# Designing a minibinder against a Listeria DsrE family protein

Target, a DsrE family protein from Listeria: MNILLHINDAERFPMLRSNIKNLTKAEFDGTITVVANGGAVKKYYEEDERKFLEAFAERVEFIACCNSLAANHLYAEDLPPMIEIVPNGILEVVERQAEGYGYIKV

Starting binder: MSAEELAEEMLAEFKARAKEGKAQGISYRQSKEQFKEEVKEEYKGIAKSKKELYSLVQATMMKAFEILMELRARDARRRSRRRSR

A model of the two together, with the target as the first chain:
Amino acid sequence: MNILLHINDAERFPMLRSNIKNLTKAEFDGTITVVANGGAVKKYYEEDERKFLEAFAERVEFIACCNSLAANHLYAEDLPPMIEIVPNGILEVVERQAEGYGYIKV
Amino acid sequence: MSAEELAEEMLAEFKARAKEGKAQGISYRQSKEQFKEEVKEEYKGIAKSKKELYSLVQATMMKAFEILMELRARDARRRSRRRSR
Repeated sequence: MNILLHINDAERFPMLRSNIKNLTKAEFDGTITVVANGGAVKKYYEEDERKFLEAFAERVEFIACCNSLAANHLYAEDLPPMIEIVPNGILEVVERQAEGYGYIKV
Repeated sequence: MSAEELAEEMLAEFKARAKEGKAQGISYRQSKEQFKEEVKEEYKGIAKSKKELYSLVQATMMKAFEILMELRARDARRRSRRRSR
């Protein structure tokens, strides 16, 4: 089973962290993919979040929307190394849903 | 072969395969995901740490991202020209 966690708001990042930790504790053996849009992409650049991102880099696919980075004046070359970029986060979500990913809005 | 030369070779093959796969119904996203796994495997033999592995993979995948943006733009222009005649 493939789970897609879609986060748009930076203030929801604590819930995102909780969701990921709980899935891991439940020994969920499928894929966990995060797509960040809107202001949520800022959290990838925050030092406070770096330890969490590093701790889950092997288990979780962390994705940033390029259009959201541009809108927030963030540079893709400054993304932490575990973060992947896609052109449009909304289209990424739609394509993954078409492939059978379970969608969860954070 | 240096990591830079390896990346260049992998990216050239990726571009060709992504174009061919698109014609056969394989999305650019699916081509990228397959490529990412190949890139990880190639760099596991070179990287001296997990941080270096992630950095090498990210650098290569950033270039793959640029390739896909070019291919998507080209595809969009080709569709527009066919409709606008």

All structures and binding effects here are model predictions, and experiments might show something different.

## 1. E33P

The starting binder is the first template, the design each mutant is built on and compared with. Its E33, in helix 2, forms a salt bridge with target R96 while lying near the like charges of target E61 and E84. What does E33P do?

The calculation strongly disfavors it, and no reliable bound structure emerges. Proline removes the charge and lacks the backbone NH that a helix needs, so it probably disturbs helix 2 as well as breaking the bridge.

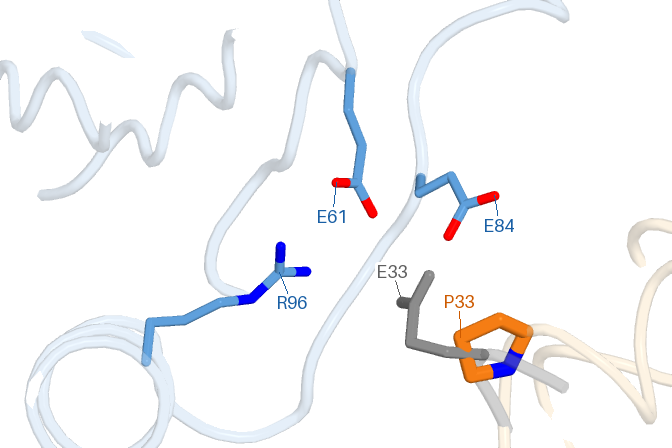
Binder substitution E33P beside target E61, E84 and R96, with the old side chain gray, the new one orange and target residues blue. Here and below, any dashes link polar atoms that lie close in one sampled model; the text counts only contacts that most of the models share.

## 2. Y54M and M62W

In binder helix 3, Y54 rests against target A57 and P81, and M62 against target A76 and I85. How do Y54M and M62W fare together?

The mutant ranks lower, and its placement on the target is uncertain. Losing a flat ring against proline could hurt, as could crowding from tryptophan, but the two effects cannot be separated.

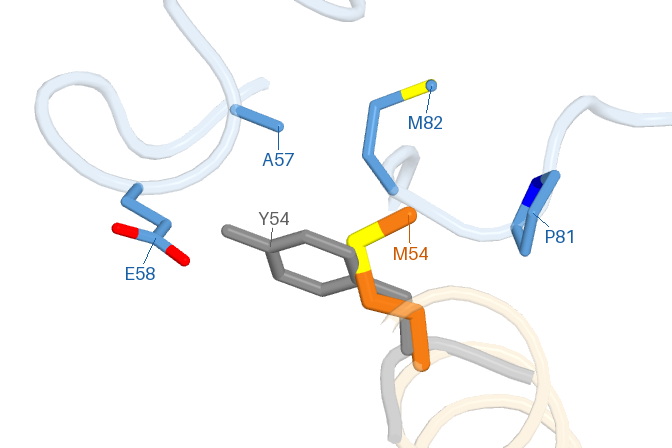
Binder substitution Y54M with target A57, E58, P81 and M82.

## 3. Q58Y and F65V

Binder Q58, in helix 3, hydrogen-bonds to the backbone of target L79, P80 and I83 and touches P81. Further along, F65 covers target C66, I85, V86 and P87. What follows from Q58Y with F65V?

The modelled interface deteriorates sharply, leaving no dependable pose. A rigid tyrosine is unlikely to reproduce the amide's hydrogen bonds, and valine offers much less nonpolar surface than phenylalanine. Either could be responsible.

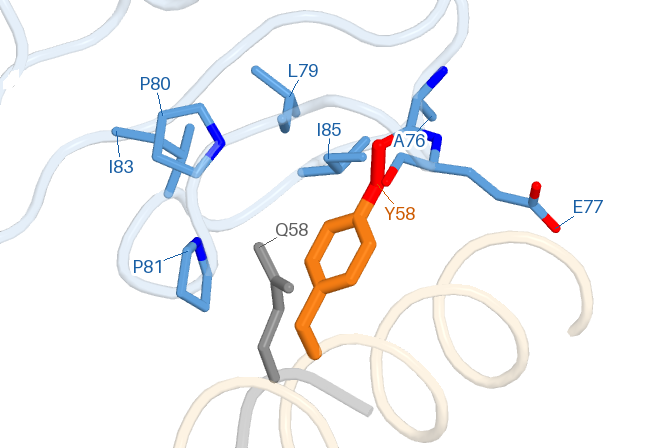
Binder substitution Q58Y with target A76, E77, L79, P80, P81, I83 and I85.

## 4. Q58R

Binder Q58 meets the backbone of the target loop from L79 to I83. What happens with Q58R alone?

This mutant is predicted to bind more tightly and becomes the template. R58 keeps the backbone hydrogen bonds to target L79, P80 and I83, adds A76, and lies against L79 and I85. Arginine's reach and multiple hydrogen-bond donors probably suit this cluster of carbonyls. Elsewhere, binder R29 gains a salt bridge with target E92, while binder M62 and F65 lose touch with target A76 and C66, respectively.

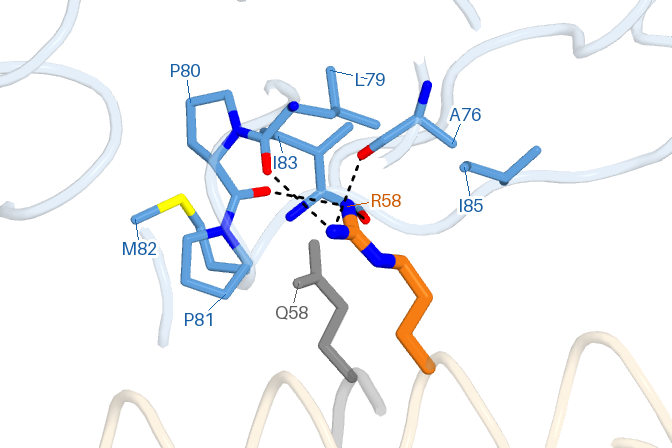
Binder substitution Q58R with target A76, L79, P80, P81, M82, I83 and I85.

## 5. Y54Q and M69V

Binder Y54 now sits on target P81 and M82, and M69, later in helix 3, touches target P87. Where do Y54Q and M69V leave the design?

It ranks far lower. Q54 only grazes target E77, L79 and P81, and V69 makes no lasting contact. In helix 2, binder R29 and E33 lose their bridges to target E92 and R96. Weaker packing along helix 3 may let the whole binder shift.

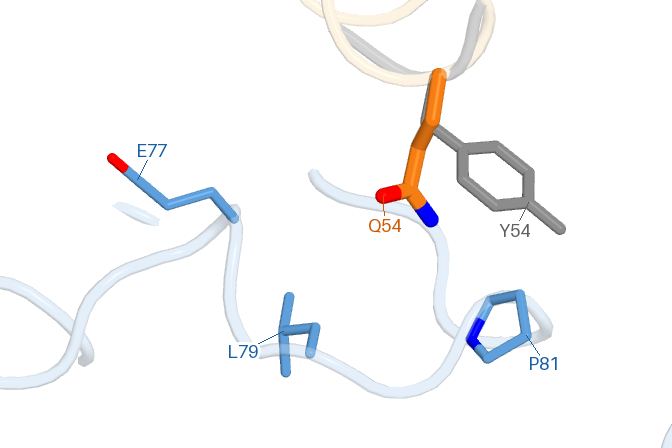
Binder substitution Y54Q with target E77, L79 and P81, the old binder laid onto the new pose.

## 6. Y54E and F65L

The template's Y54 contacts target P81 and M82, and its F65 contacts target V86 and P87. What is the effect of replacing both rings through Y54E and F65L?

Predicted binding is much weaker. E54 still reaches P81 but not M82, and L65 keeps the same partners. The bridge from binder K36 to target E61 also disappears. A carboxylate on a nonpolar patch is a plausible cause, although leucine may also fill its site less well.

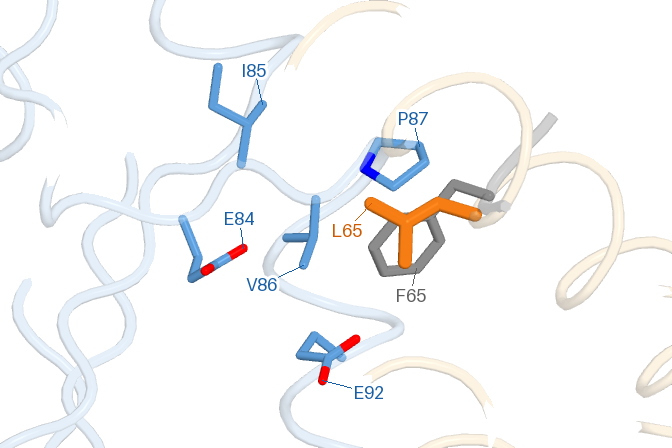
Binder substitution F65L with target E84, I85, V86, P87 and E92.

## 7. M62V

Binder M62, a turn along helix 3 from R58, leans on target I85. How does M62V compare?

The calculation disfavors it. V62 has no consistent contact with the target, and R58 loses its hydrogen bond to the backbone of target A76. Valine is probably too short to reach I85, and its branching near the backbone suits a helix less well.

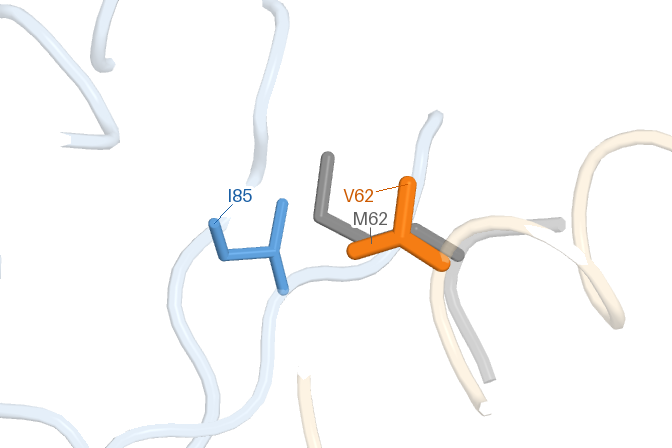
Binder substitution M62V with target I85.

## 8. K50N

Near the start of helix 3, binder K50 forms a salt bridge with target E58. What does K50N change?

The mutant ranks far lower and cannot be placed with confidence. Asparagine is shorter and neutral, so the result suggests that this charge pair helps hold one end of the interface.

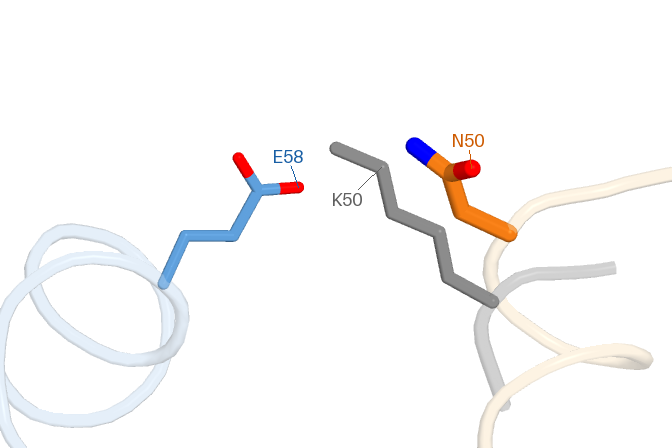
Binder substitution K50N with target E58.

## 9. E33D and R58Q

Binder E33 pairs with target R96, and R58 hydrogen-bonds to the target backbone at A76, L79, P80 and I83. What comes of E33D with R58Q?

The modelled interface deteriorates severely, with no convincing bound arrangement. Returning to glutamine undoes the earlier gain. Yet the starting binder docks with Q58, so the shorter reach of aspartate probably contributes too.

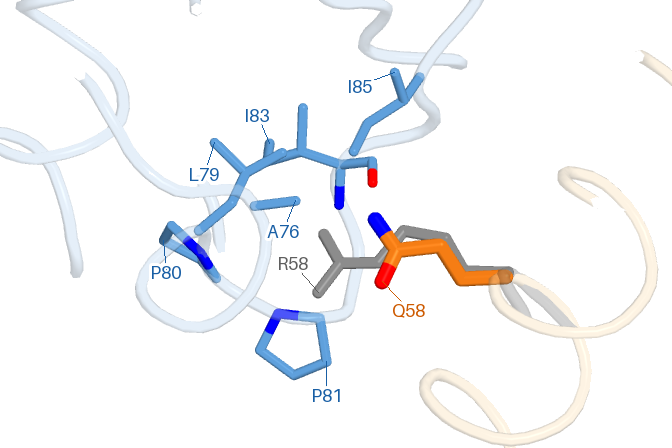
Binder substitution R58Q with target A76, L79, P80, P81, I83 and I85, the mutant laid onto the earlier design's pose.

## 10. M69S

Binder M69 touches target P87. How does the design respond to the small, polar side chain of M69S?

Its rank is essentially unchanged, and the template keeps M69. S69 has no steady partner on the target, while binder R58 picks up contact with target P81. The methionine contact seems dispensable, which makes Y54Q the likelier cause of the drop in mutant 5.

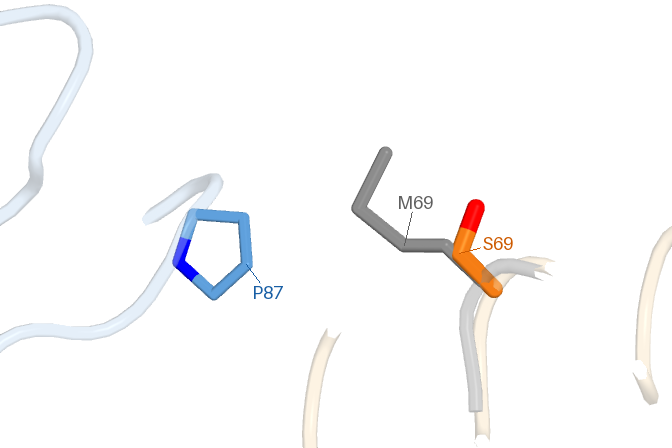
Binder substitution M69S with target P87.

## 11. R29I and R72A

In helix 2, binder R29 bridges to target E92 and E99 and lies along E95, R96 and E99, despite sharing the charge of R96. In helix 3, R72 bridges to target E95. What results from R29I with R72A?

The pair is predicted to bind more weakly. I29 packs against target E95, R96, E99 and Y101, while A72 has no stable contact. Binder K32 gains a bridge to target E92, apparently too little to offset the lost charge pairs. Neither substitution can be blamed alone.

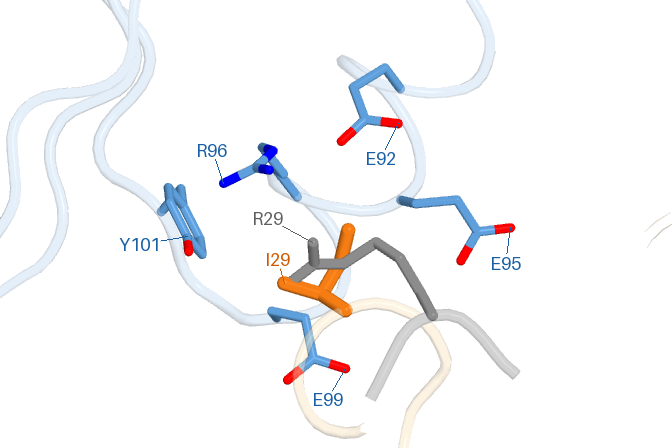
Binder substitution R29I with target E92, E95, R96, E99 and Y101.

## 12. R29Y and K51E

Binder R29 has those same bridges to target E92 and E99, and K51, early in helix 3, touches target P81. How do R29Y and K51E perform?

The modelled interface improves, and both substitutions enter the template. Y29 lies across target E95, R96 and E99 and hydrogen-bonds to Y101, while binder K32 takes over the bridge to target E92. E51 still touches P81. Tyrosine plausibly helps by covering the nonpolar stems of charged side chains without repelling R96, though K51E may share the credit.

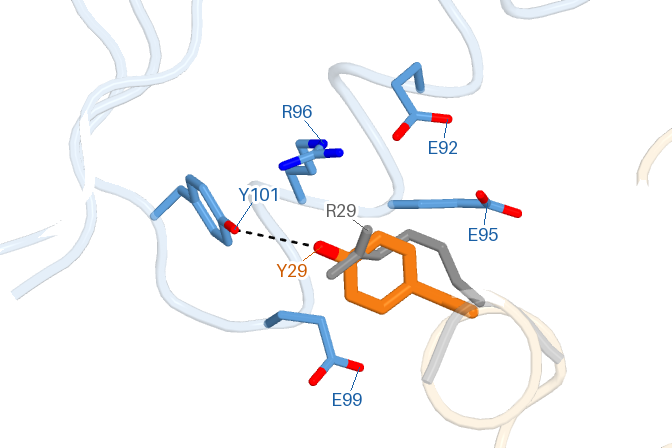
Binder substitution R29Y with target E92, E95, R96, E99 and Y101.

## 13. E33Y and K50H

Binder E33 bridges to target R96 near the acidic E61 and E92, and binder K50 bridges to target E58. What do E33Y and K50H do together?

This mutant is heavily disfavored by the calculation. Y33 merely brushes target T31, H50 finds no regular partner, and binder F65 slips off target V86. Both salt bridges are gone. Histidine is short and mostly neutral, so its behavior fits the earlier result with asparagine.

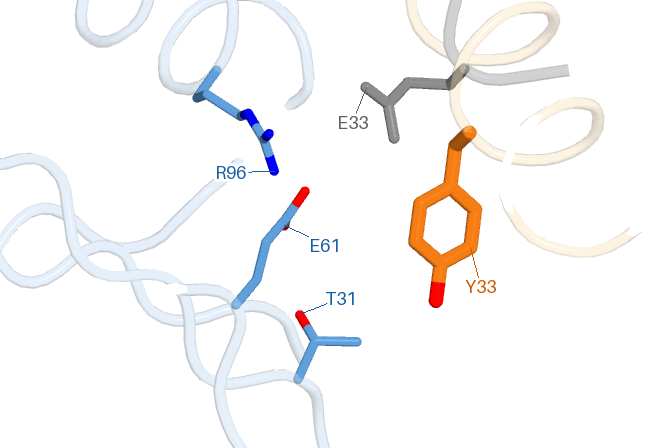
Binder substitution E33Y with target T31, E61 and R96.

## 14. E51Q and Y54E

Binder E51 touches target P81. Nearby, Y54 packs against target P81 and M82 and hydrogen-bonds to target E58. What is the outcome of E51Q with Y54E?

The design ranks far lower, with no trustworthy pose. Glutamate would remove the ring and put a negative charge near target E58. That fits mutant 6, although Y54E again comes with a second substitution.

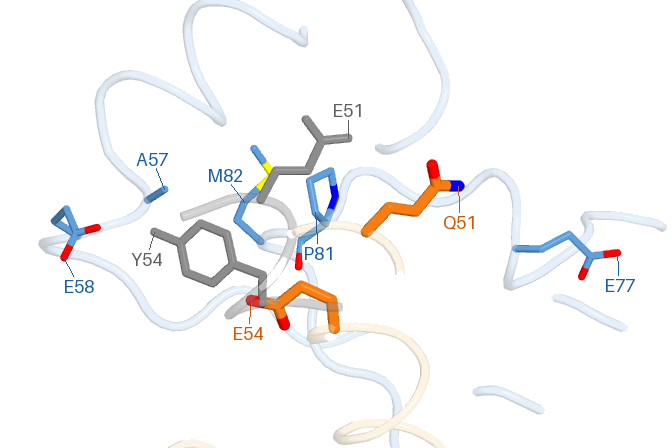
Binder substitutions Y54E and E51Q with target A57, E58, E77, P81 and M82.

## 15. E33R and M69K

Binder E33 still pairs with target R96, whereas M69 no longer has a steady contact. What happens when E33R and M69K make both positions positive?

The mutant is predicted to bind far more weakly. R33 sits near the like charge of R96 and hydrogen-bonds to target Y101, while binder Y29 loses its own bond to that residue. K69 stays clear of the target. Charge reversal at position 33 is the likelier cause.

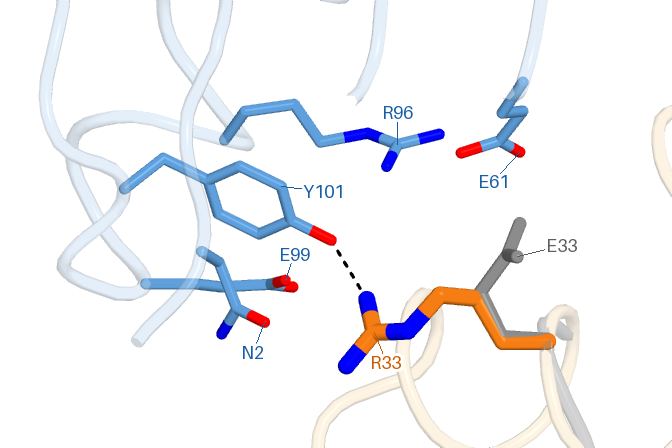
Binder substitution E33R with target N2, E61, R96, E99 and Y101, the old binder laid onto the new pose.

## 16. Q30R and K32R

In helix 2, binder Q30 only skims target E99, and K32 bridges to target E92 near R96. How do Q30R and K32R affect the design?

The calculation favors this mutant, which becomes the template. R30 packs against E99 and forms a salt bridge with it, while R32 keeps the lysine's partners. The new bridge is the most evident explanation, but the pairing leaves each substitution's share unknown.

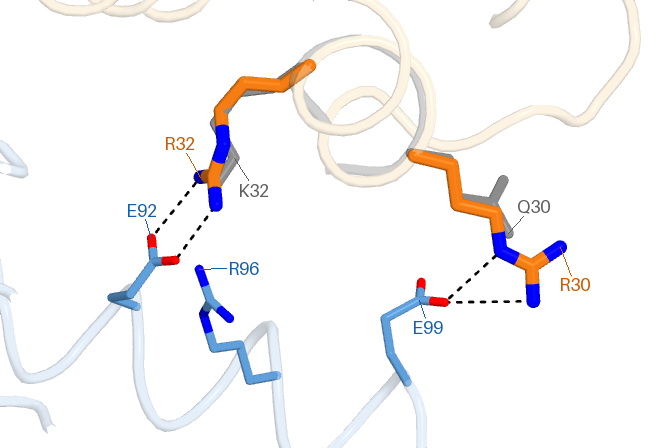
Binder substitutions K32R and Q30R with target E92, R96 and E99.

## 17. R32K and E51Q

Binder R32 pairs with target E92 near R96, and binder E51 touches target P81. What do R32K and E51Q bring?

The mutant ranks lower. K32 and Q51 keep the same partners, so the contacts do not explain the decline. Arginine at 32, the acid at 51, or both may matter.

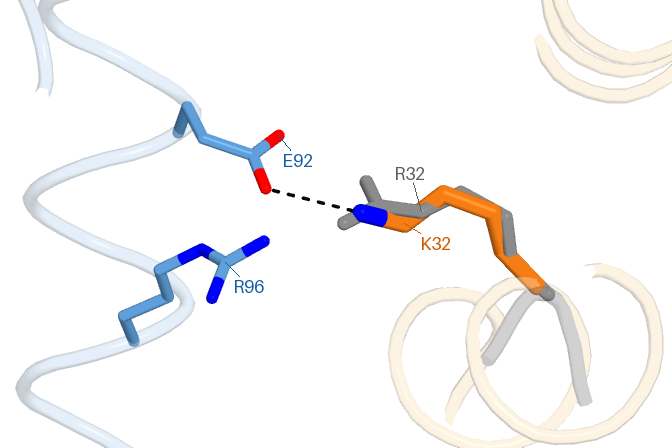
Binder substitution R32K with target E92 and R96.

## What the target wants from a binder

The best design is mutant 16, which carries R29Y, Q30R, K32R, K51E and Q58R. It ranks far higher than the starting binder, and its interface is predicted with confidence.

Final binder: MSAEELAEEMLAEFKARAKEGKAQGISYYRSREQFKEEVKEEYKGIAKSKEELYSLVRATMMKAFEILMELRARDARRRSRRRSR

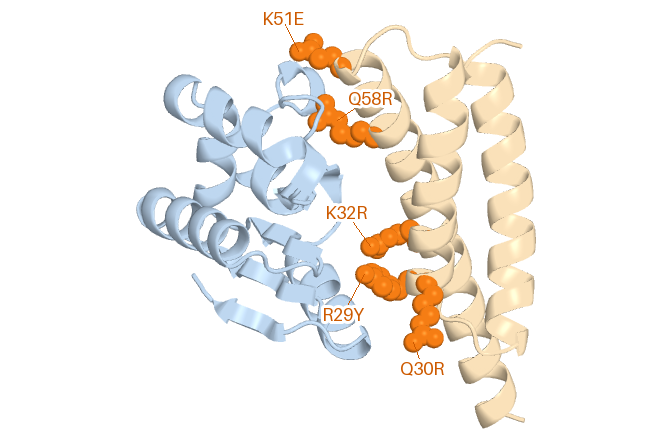
The final complex, with the target pale blue, the binder pale orange and side chains that differ from the start as orange spheres.

On binder helix 3, the predictions favor arginine at 58 to donate hydrogen bonds to the target backbone at A76, L79, P80 and I83, and a long cation at 50 for target E58. Methionine at 62 is preferred to valine. They also support keeping aromatic rings at 54, against target P81 and M82, and at 65, against V86 and P87, though neither is changed alone. Position 69 tolerates serine.

On helix 2, the favored combination has tyrosine at 29, across target E95, R96 and E99, and arginines at 30 and 32, for target E99 and E92. Binder K36 and R72 add bridges to target E61 and E84 and to E95, respectively. Glutamate at 51 belongs to this design, but its own contribution is unresolved.

The calculations argue against shortening or neutralizing K50, against an acid at 54, and against proline in helix 2. Every mutant that replaces binder E33 ranks far lower, so glutamate is the safer choice there, even though its bridge to target R96 is absent from the final model. Positive charge appears useful where it meets an acid or backbone carbonyls, and costly where it replaces that glutamate.